The surface this antibody covers is mostly β-sheet, with exposed hydrophobic side chains beside a strand that runs into a positively charged tail. It belongs to the KH-like domain of the GTPase Der from Chloroherpeton thalassium, and the binder is an Fv with a heavy chain (HC) and a light chain (LC). Every structure and every shift in binding described here is computed rather than measured.

Target: MKIDTSRLNNLMLNDIKRTPPSSKSGKEIKIKYLTQLATEPPLFGLFAGNPQLIEEHYKRFLERKLREHFGFEGTPIELKFRRK

Starting design: VH: QVQLLESGGKLVKPGGSLRLSCAASGFTFSNYAMIWIRQAPGKGLEWISYISSSGSKIIYADSLMGRFTISRDNAKNSLYLQMNSLRTEDTAVYYCARLDLLGYSPDFPILRIDHWGQGTLVTVSS VL: DIVMTQSPLSLPVTPGEPASISCRSSQSEDPYSEFDLLEWYLQKPGQSPQLLIYLESRRASGVPDRFSGSGSGTDFTLKISRVEAEDAGVYYCMQELEGRYTFGGGTKVEIK

Predicted starting complex, target first:
Amino acid sequence: MKIDTSRLNNLMLNDIKRTPPSSKSGKEIKIKYLTQLATEPPLFGLFAGNPQLIEEHYKRFLERKLREHFGFEGTPIELKFRRK
Amino acid sequence: QVQLLESGGKLVKPGGSLRLSCAASGFTFSNYAMIWIRQAPGKGLEWISYISSSGSKIIYADSLMGRFTISRDNAKNSLYLQMNSLRTEDTAVYYCARLDLLGYSPDFPILRIDHWGQGTLVTVSS
Amino acid sequence: DIVMTQSPLSLPVTPGEPASISCRSSQSEDPYSEFDLLEWYLQKPGQSPQLLIYLESRRASGVPDRFSGSGSGTDFTLKISRVEAEDAGVYYCMQELEGRYTFGGGTKVEIK
Repeated sequence: MKIDTSRLNNLMLNDIKRTPPSSKSGKEIKIKYLTQLATEPPLFGLFAGNPQLIEEHYKRFLERKLREHFGFEGTPIELKFRRK
Repeated sequence: QVQLLESGGKLVKPGGSLRLSCAASGFTFSNYAMIWIRQAPGKGLEWISYISSSGSKIIYADSLMGRFTISRDNAKNSLYLQMNSLRTEDTAVYYCARLDLLGYSPDFPILRIDHWGQGTLVTVSS
Repeated sequence: DIVMTQSPLSLPVTPGEPASISCRSSQSEDPYSEFDLLEWYLQKPGQSPQLLIYLESRRASGVPDRFSGSGSGTDFTLKISRVEAEDAGVYYCMQELEGRYTFGGGTKVEIK
């Protein structure tokens, strides 16, 4: 399943704005945008300022939100980060 | 079935001009960005040019120095490469190729080559 | 300018044995990025190239699992766990950056 990039970002960036990531260092982590890089299995690329600071529980939150908006029933989802 | 069929390759003299065509079928051509790639005899692959699905964005390899022009006609499902001021080093098989959307960034879509044409041979010789 | 350097240039292989092809990019990699836009293509004799691997490690549809890609930053590797006769041809790595495509010089795999 291929998701429209505008729809992906409109829904996911709104979720991120409402529940921003935090780090142990207190440094700002800004997620700038998302894109779907592959469909089988779904792979989402996230572009962020300090991606190394994003904790595992926040990655779980993002995965949960992807499933809430788009489904992916019974399908593993991959999230990978790139610094931008 | 996706098909890309290049045509127009022939023998031309240095300094001459040639227009290559690529006929697309089996898919909605206007949804896809396209590229040209060439391969000199016995040599490797060299990217030449990119054109976006609408034709609004075009990129050329720096080595071409303004001698080639990529264009498309979405109503005719056709991609073109106008080659001017041809040199012997332009001798190659020329491929058109379709790009699939791998992902998107606000600056530029992230694309991969998913289909290649058969190629058309251009020979530049005196 | 990105330069992609492949090694070896020629790789004779006995059927059933493994093969490994290296690709090095002249452009430095960001250590905090978890993916690279690195692809591998095979051009069999007399044919157009075909996609094998994208995103450094994902196999294209229909590509056998004996092919695997790995690496990050500037260093990437394609491995064939057990070479078959149909694997003969020239292998190219390719890096895409903002609509620009840079191919490596190619590695010719020959069956002994």

Numbering runs sequentially along each chain, and residues without an HC or LC label belong to the target. In the starting model, CDR-L1 lies along Lys80 to Arg83, CDR-H3 reaches Tyr33 and Leu37, and CDR-L2 meets Leu37 and Glu78. Each variant is built on the best design so far, the incumbent, and compared with it.

Problem: What does HC Leu102Ser/HC Pro106Ile/LC Glu34Ile do?

Solution: It is strongly disfavored by the calculation and is dropped. In the incumbent, HC Leu102 rests on Leu37, HC Pro106 has no steady contact, and LC Glu34 lies against Lys80 and hydrogen-bonds to the Phe81 backbone. The variant cannot be placed reliably, so lost packing and disturbed hydrogen bonding are only possible explanations.

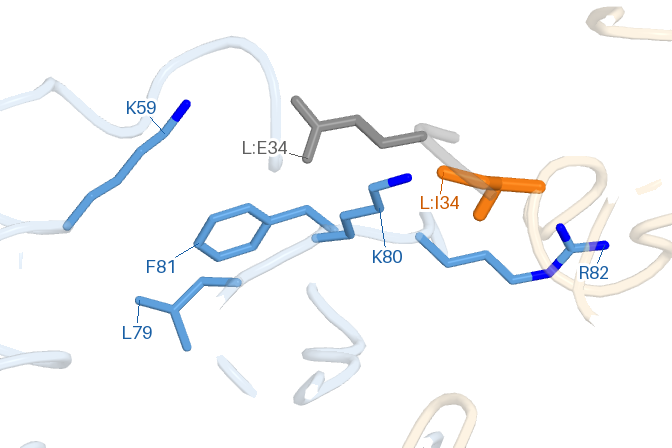
LC Glu34Ile near Lys80 and Phe81, with the old side chain gray, the new one orange and target residues blue. Each close-up shows one of several predicted models, with close polar atoms joined by dashes; a bond that most other predictions lack is treated as absent in the text.

Problem: How does HC Ile110Leu/LC Arg58Leu fare?

Solution: The pair is predicted to be neutral, and the incumbent stays. LC Arg58 gives up its salt bridge to Glu78 for a leucine contact with Leu37. HC Leu110 settles onto Phe47, and HC Tyr104 gains Asn9 and Tyr33, so added packing may offset the lost charge pair.

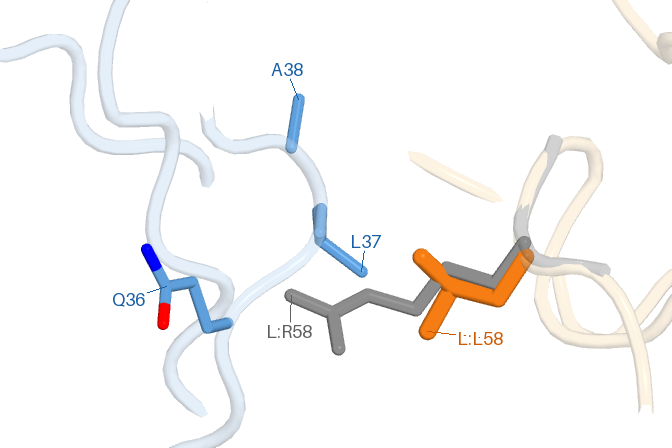
LC Arg58Leu beside Gln36, Leu37 and Ala38.

Problem: What follows from HC Tyr104Arg/LC Phe35Asp?

Solution: This is predicted to impair binding severely. HC Tyr104 only grazes the target, but LC Phe35 sits among Leu37, Gly45, Phe47 and Lys80 to Arg82. No dependable pose emerges. Putting a carboxylate on that largely nonpolar patch is a likely cost, though the two changes are not separated.

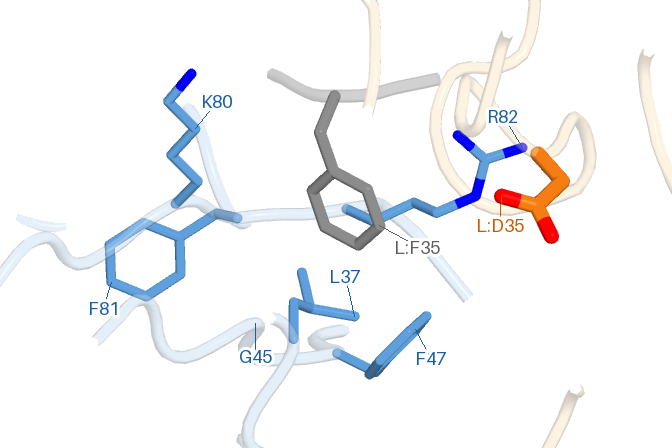
LC Phe35Asp among Leu37, Phe47, Lys80 and Arg82.

Problem: What about HC Leu101Phe/HC Ile110Ala/LC Phe35Leu?

Solution: The combination is expected to hurt. Both HC positions touch the target only lightly beforehand, and the variant's placement is uncertain. Leucine keeps LC position 35 hydrophobic but may fill the patch less well than a ring, although either HC change could also contribute.

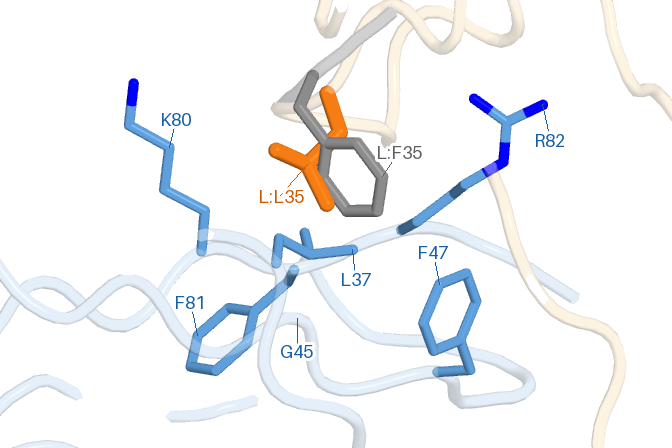
LC Phe35Leu with Leu37, Gly45, Phe47 and Lys80 to Arg82.

Problem: How does HC Ser105Tyr compare?

Solution: It is computed to be unfavorable. The CDR-H3 serine sits against Tyr33, and with tyrosine in its place the model finds no convincing arrangement. A rigid aromatic ring may be hard to accommodate here.

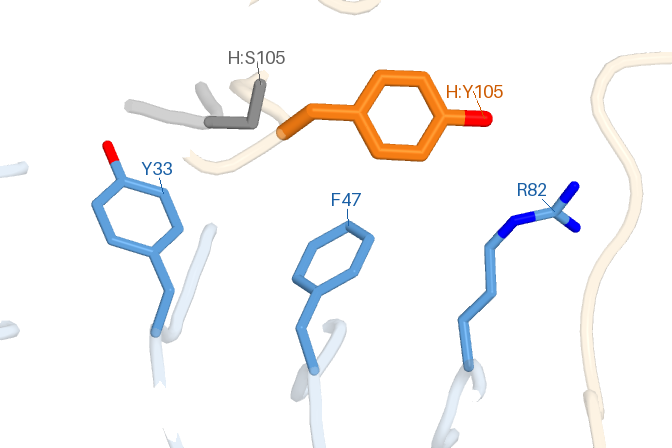
HC Ser105Tyr near Tyr33, Phe47 and Arg82.

Problem: What comes of HC Leu102Ile/LC Glu34Asp?

Solution: Predicted binding hardly moves, so neither change is kept. LC Asp34 retains the packing on Lys80 and the hydrogen bonds to Phe81, suggesting that a shorter acid can serve. HC position 102 trades Leu37 for a backbone hydrogen bond to Lys2, while other CDR-H3 residues pick up Phe47 and Leu37.

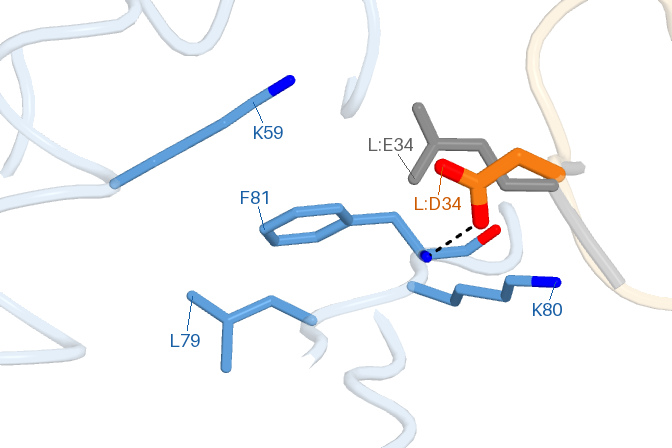
LC Glu34Asp alongside Lys59, Lys80 and Phe81.

Problem: What is the effect of HC Tyr104Leu/LC Tyr32Asp?

Solution: The calculation disfavors it. LC Tyr32 lies against Gln52 and Arg83, whereas HC Tyr104 is peripheral. Aspartate could in principle pair with arginine, but it lacks the ring's broad surface. Without a trustworthy pose, that explanation remains tentative.

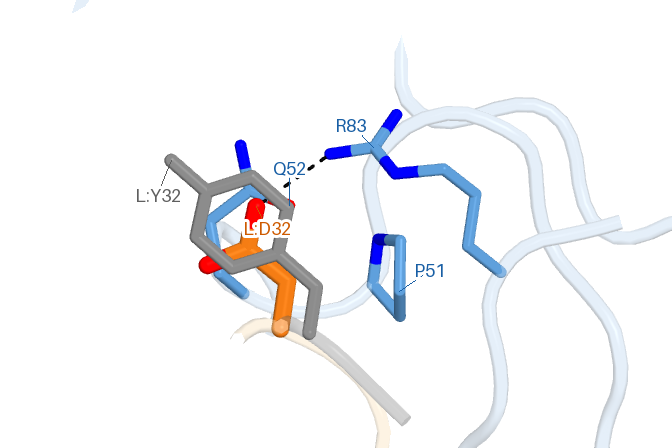
LC Tyr32Asp next to Pro51, Gln52 and Arg83.

Problem: What does HC Tyr104Ile do alone?

Solution: It is predicted to be neutral and is not adopted. A glancing contact with Thr5 and Thr35 becomes an equally faint one with Tyr33. This tolerance hints that the previous variant's loss comes from LC Tyr32Asp, though leucine and isoleucine can behave differently.

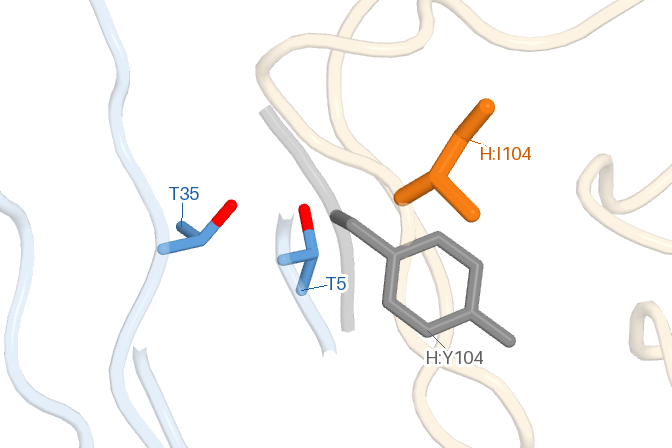
HC Tyr104Ile near Thr5 and Thr35.

Problem: How does HC Ser105Arg turn out?

Solution: It is predicted to improve binding and becomes the incumbent. Where serine touches Tyr33, arginine lies on Phe47. Its flexible chain and flat, charged tip suit an aromatic face, which may explain why it fares differently from tyrosine. HC Pro106 also gains Phe47, HC Ile110 gains Leu37, and the HC Leu102 backbone bonds to Lys2. In exchange, LC Phe35 leaves Phe47, and LC Ser33 loses its hold on Arg82 and Arg83.

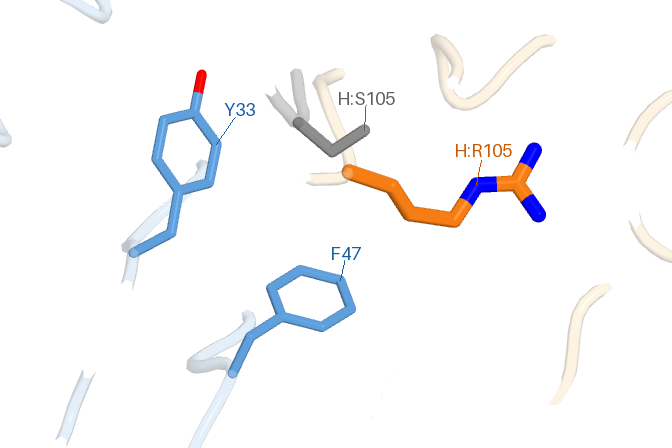
HC Ser105Arg with Tyr33 and Phe47.

Problem: What happens with HC Tyr104Lys/HC Arg105Pro/LC Glu34Asp?

Solution: The set is predicted to be deleterious. In the new incumbent, HC Tyr104 contacts Thr5 and Tyr33 and bonds through its backbone to Thr35. Both HC replacements merely brush Thr5, the pose shifts, and the recent CDR-H3 gains disappear despite some new contacts elsewhere. LC Asp34 keeps its bonds to Phe81 but lacks the salt bridge that glutamate now makes to Lys59, so both chains may share the cost.

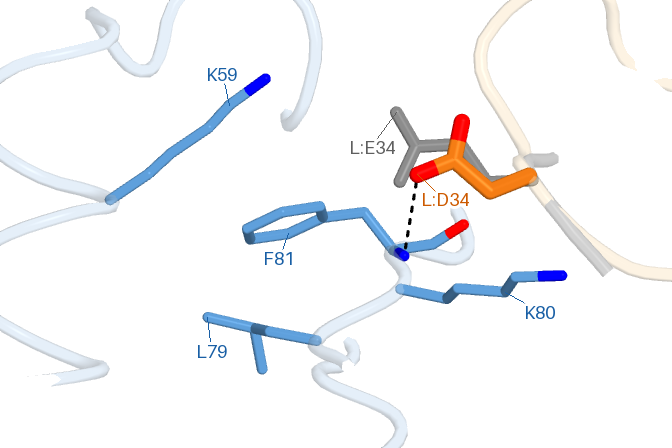
LC Glu34Asp with Lys59 and Leu79 to Phe81.

Problem: Where does LC Tyr32Arg/LC Leu37Asn/LC Arg58Asn lead?

Solution: It is expected to hurt badly. In the incumbent, LC Arg58 lies along Ala38, Pro41 and Leu43, bonds to the Pro41 backbone and pairs with Glu78. Asparagine is probably too short for that role, and LC Arg32 would bring positive charge close to Arg83. LC Leu37 has little contact to lose. With no reliable pose, the blame cannot be divided.

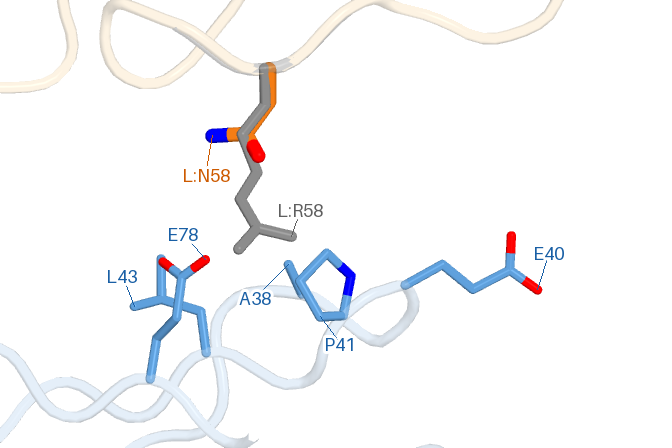
LC Arg58Asn among Ala38, Pro41, Leu43 and Glu78.

Problem: What does LC Ser33Asp bring?

Solution: The computed effect is about neutral, so serine stays. Aspartate forms a salt bridge with Arg82 and a hydrogen bond to the Arg83 backbone. However, LC Tyr32 loses its packing on Arg83, which may cancel the gain.

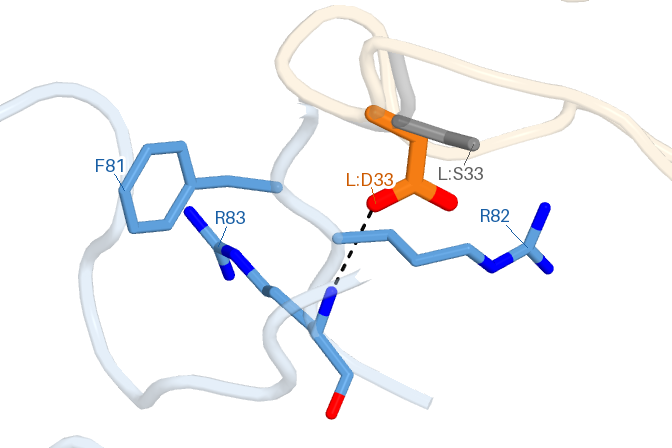
LC Ser33Asp beside Phe81, Arg82 and Arg83.

Problem: And LC Leu97Ile?

Solution: This change is computed to be highly unfavorable. The CDR-L3 leucine has no steady target contact, isoleucine only skims Arg82, and CDR-L1 even regains some packing. The contacts do not explain the result.

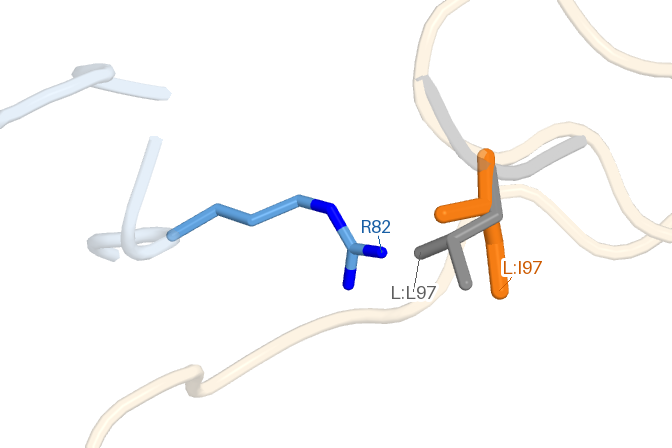
LC Leu97Ile near Arg82.

Problem: How does LC Arg58Met/LC Glu98Trp perform?

Solution: It is predicted to impair binding greatly. Methionine cannot reproduce the salt bridge to Glu78 or the side-chain hydrogen bond to Pro41. LC Glu98 makes no lasting contact, but a bulky tryptophan could disturb neighboring loops. The bound arrangement is unresolved, and either change could be responsible.

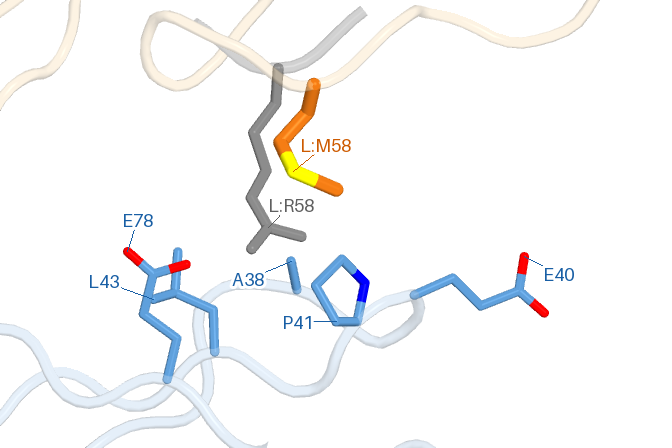
LC Arg58Met with Ala38, Pro41, Leu43 and Glu78.

Problem: What results from HC Leu111Phe/LC Ser33Asp/LC Leu97Ile?

Solution: The calculation favors it, and all three changes carry forward. LC Asp33 again engages Arg82 and the Arg83 backbone, this time with LC Tyr32 keeping its packing. Neither of the other positions holds a target contact before or after. Since LC Ser33Asp alone is predicted to be neutral and LC Leu97Ile alone strongly deleterious, the changes appear to depend on one another, perhaps through loop shape.

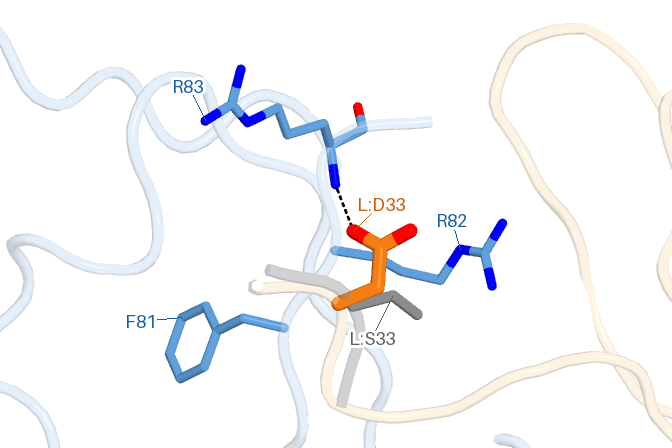
LC Ser33Asp with Phe81 to Arg83.

Problem: What does LC Asp36Ser/LC Leu37Ile do?

Solution: It is expected to help and becomes the incumbent. LC Asp36, paired with Arg82 at the start, by now only grazes it, as does serine. LC position 37 loses its faint touch on Arg82, and LC Phe35 loses Gly45. No new contact accounts for the benefit.

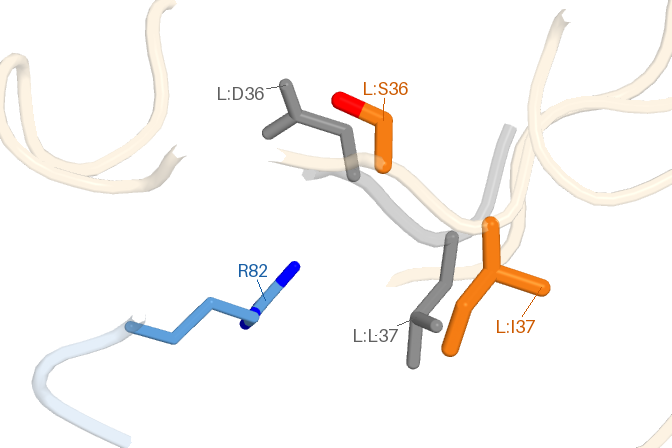
LC Asp36Ser/LC Leu37Ile near Arg82.

That variant is the best overall, carrying HC Ser105Arg/HC Leu111Phe/LC Ser33Asp/LC Asp36Ser/LC Leu37Ile/LC Leu97Ile. The calculation favors it by a wide margin over the start, with moderate confidence in the modelled interface.

Final design: VH: QVQLLESGGKLVKPGGSLRLSCAASGFTFSNYAMIWIRQAPGKGLEWISYISSSGSKIIYADSLMGRFTISRDNAKNSLYLQMNSLRTEDTAVYYCARLDLLGYRPDFPIFRIDHWGQGTLVTVSS VL: DIVMTQSPLSLPVTPGEPASISCRSSQSEDPYDEFSILEWYLQKPGQSPQLLIYLESRRASGVPDRFSGSGSGTDFTLKISRVEAEDAGVYYCMQEIEGRYTFGGGTKVEIK

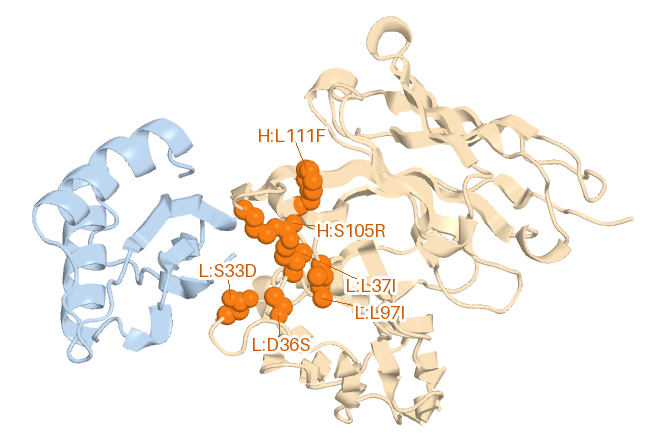
The final complex, with the target pale blue, the binder pale orange and side chains that differ from the start as orange spheres.

The predictions favor a binder that meets the target's basic end with an acidic, aromatic CDR-L1. LC Glu29 and LC Asp33 pair with Arg82, LC Asp30 pairs with Arg83, and LC Glu34 bonds backbone to backbone with Phe81. Rings appear to suit LC position 32, against Gln52 and Arg83, and LC position 35, among Leu37, Lys80 and Arg82. On the sheet, the models prefer HC Arg105 and HC Pro106 over Phe47, with a hydrophobic HC Ile110 on Leu37, while HC positions 102 and 104 contribute backbone hydrogen bonds. LC Arg58 supplies reach and charge toward Pro41 and Glu78, although leucine there is tolerated in one early pairing.

The predictions argue against tyrosine at HC position 105 and, on the weaker evidence of combined changes, against removing the CDR-L1 rings, making LC position 34 hydrophobic, or putting asparagine or methionine at LC position 58. Even conservative changes away from the contact surface need checking in context, because their predicted effect can depend on the changes that accompany them.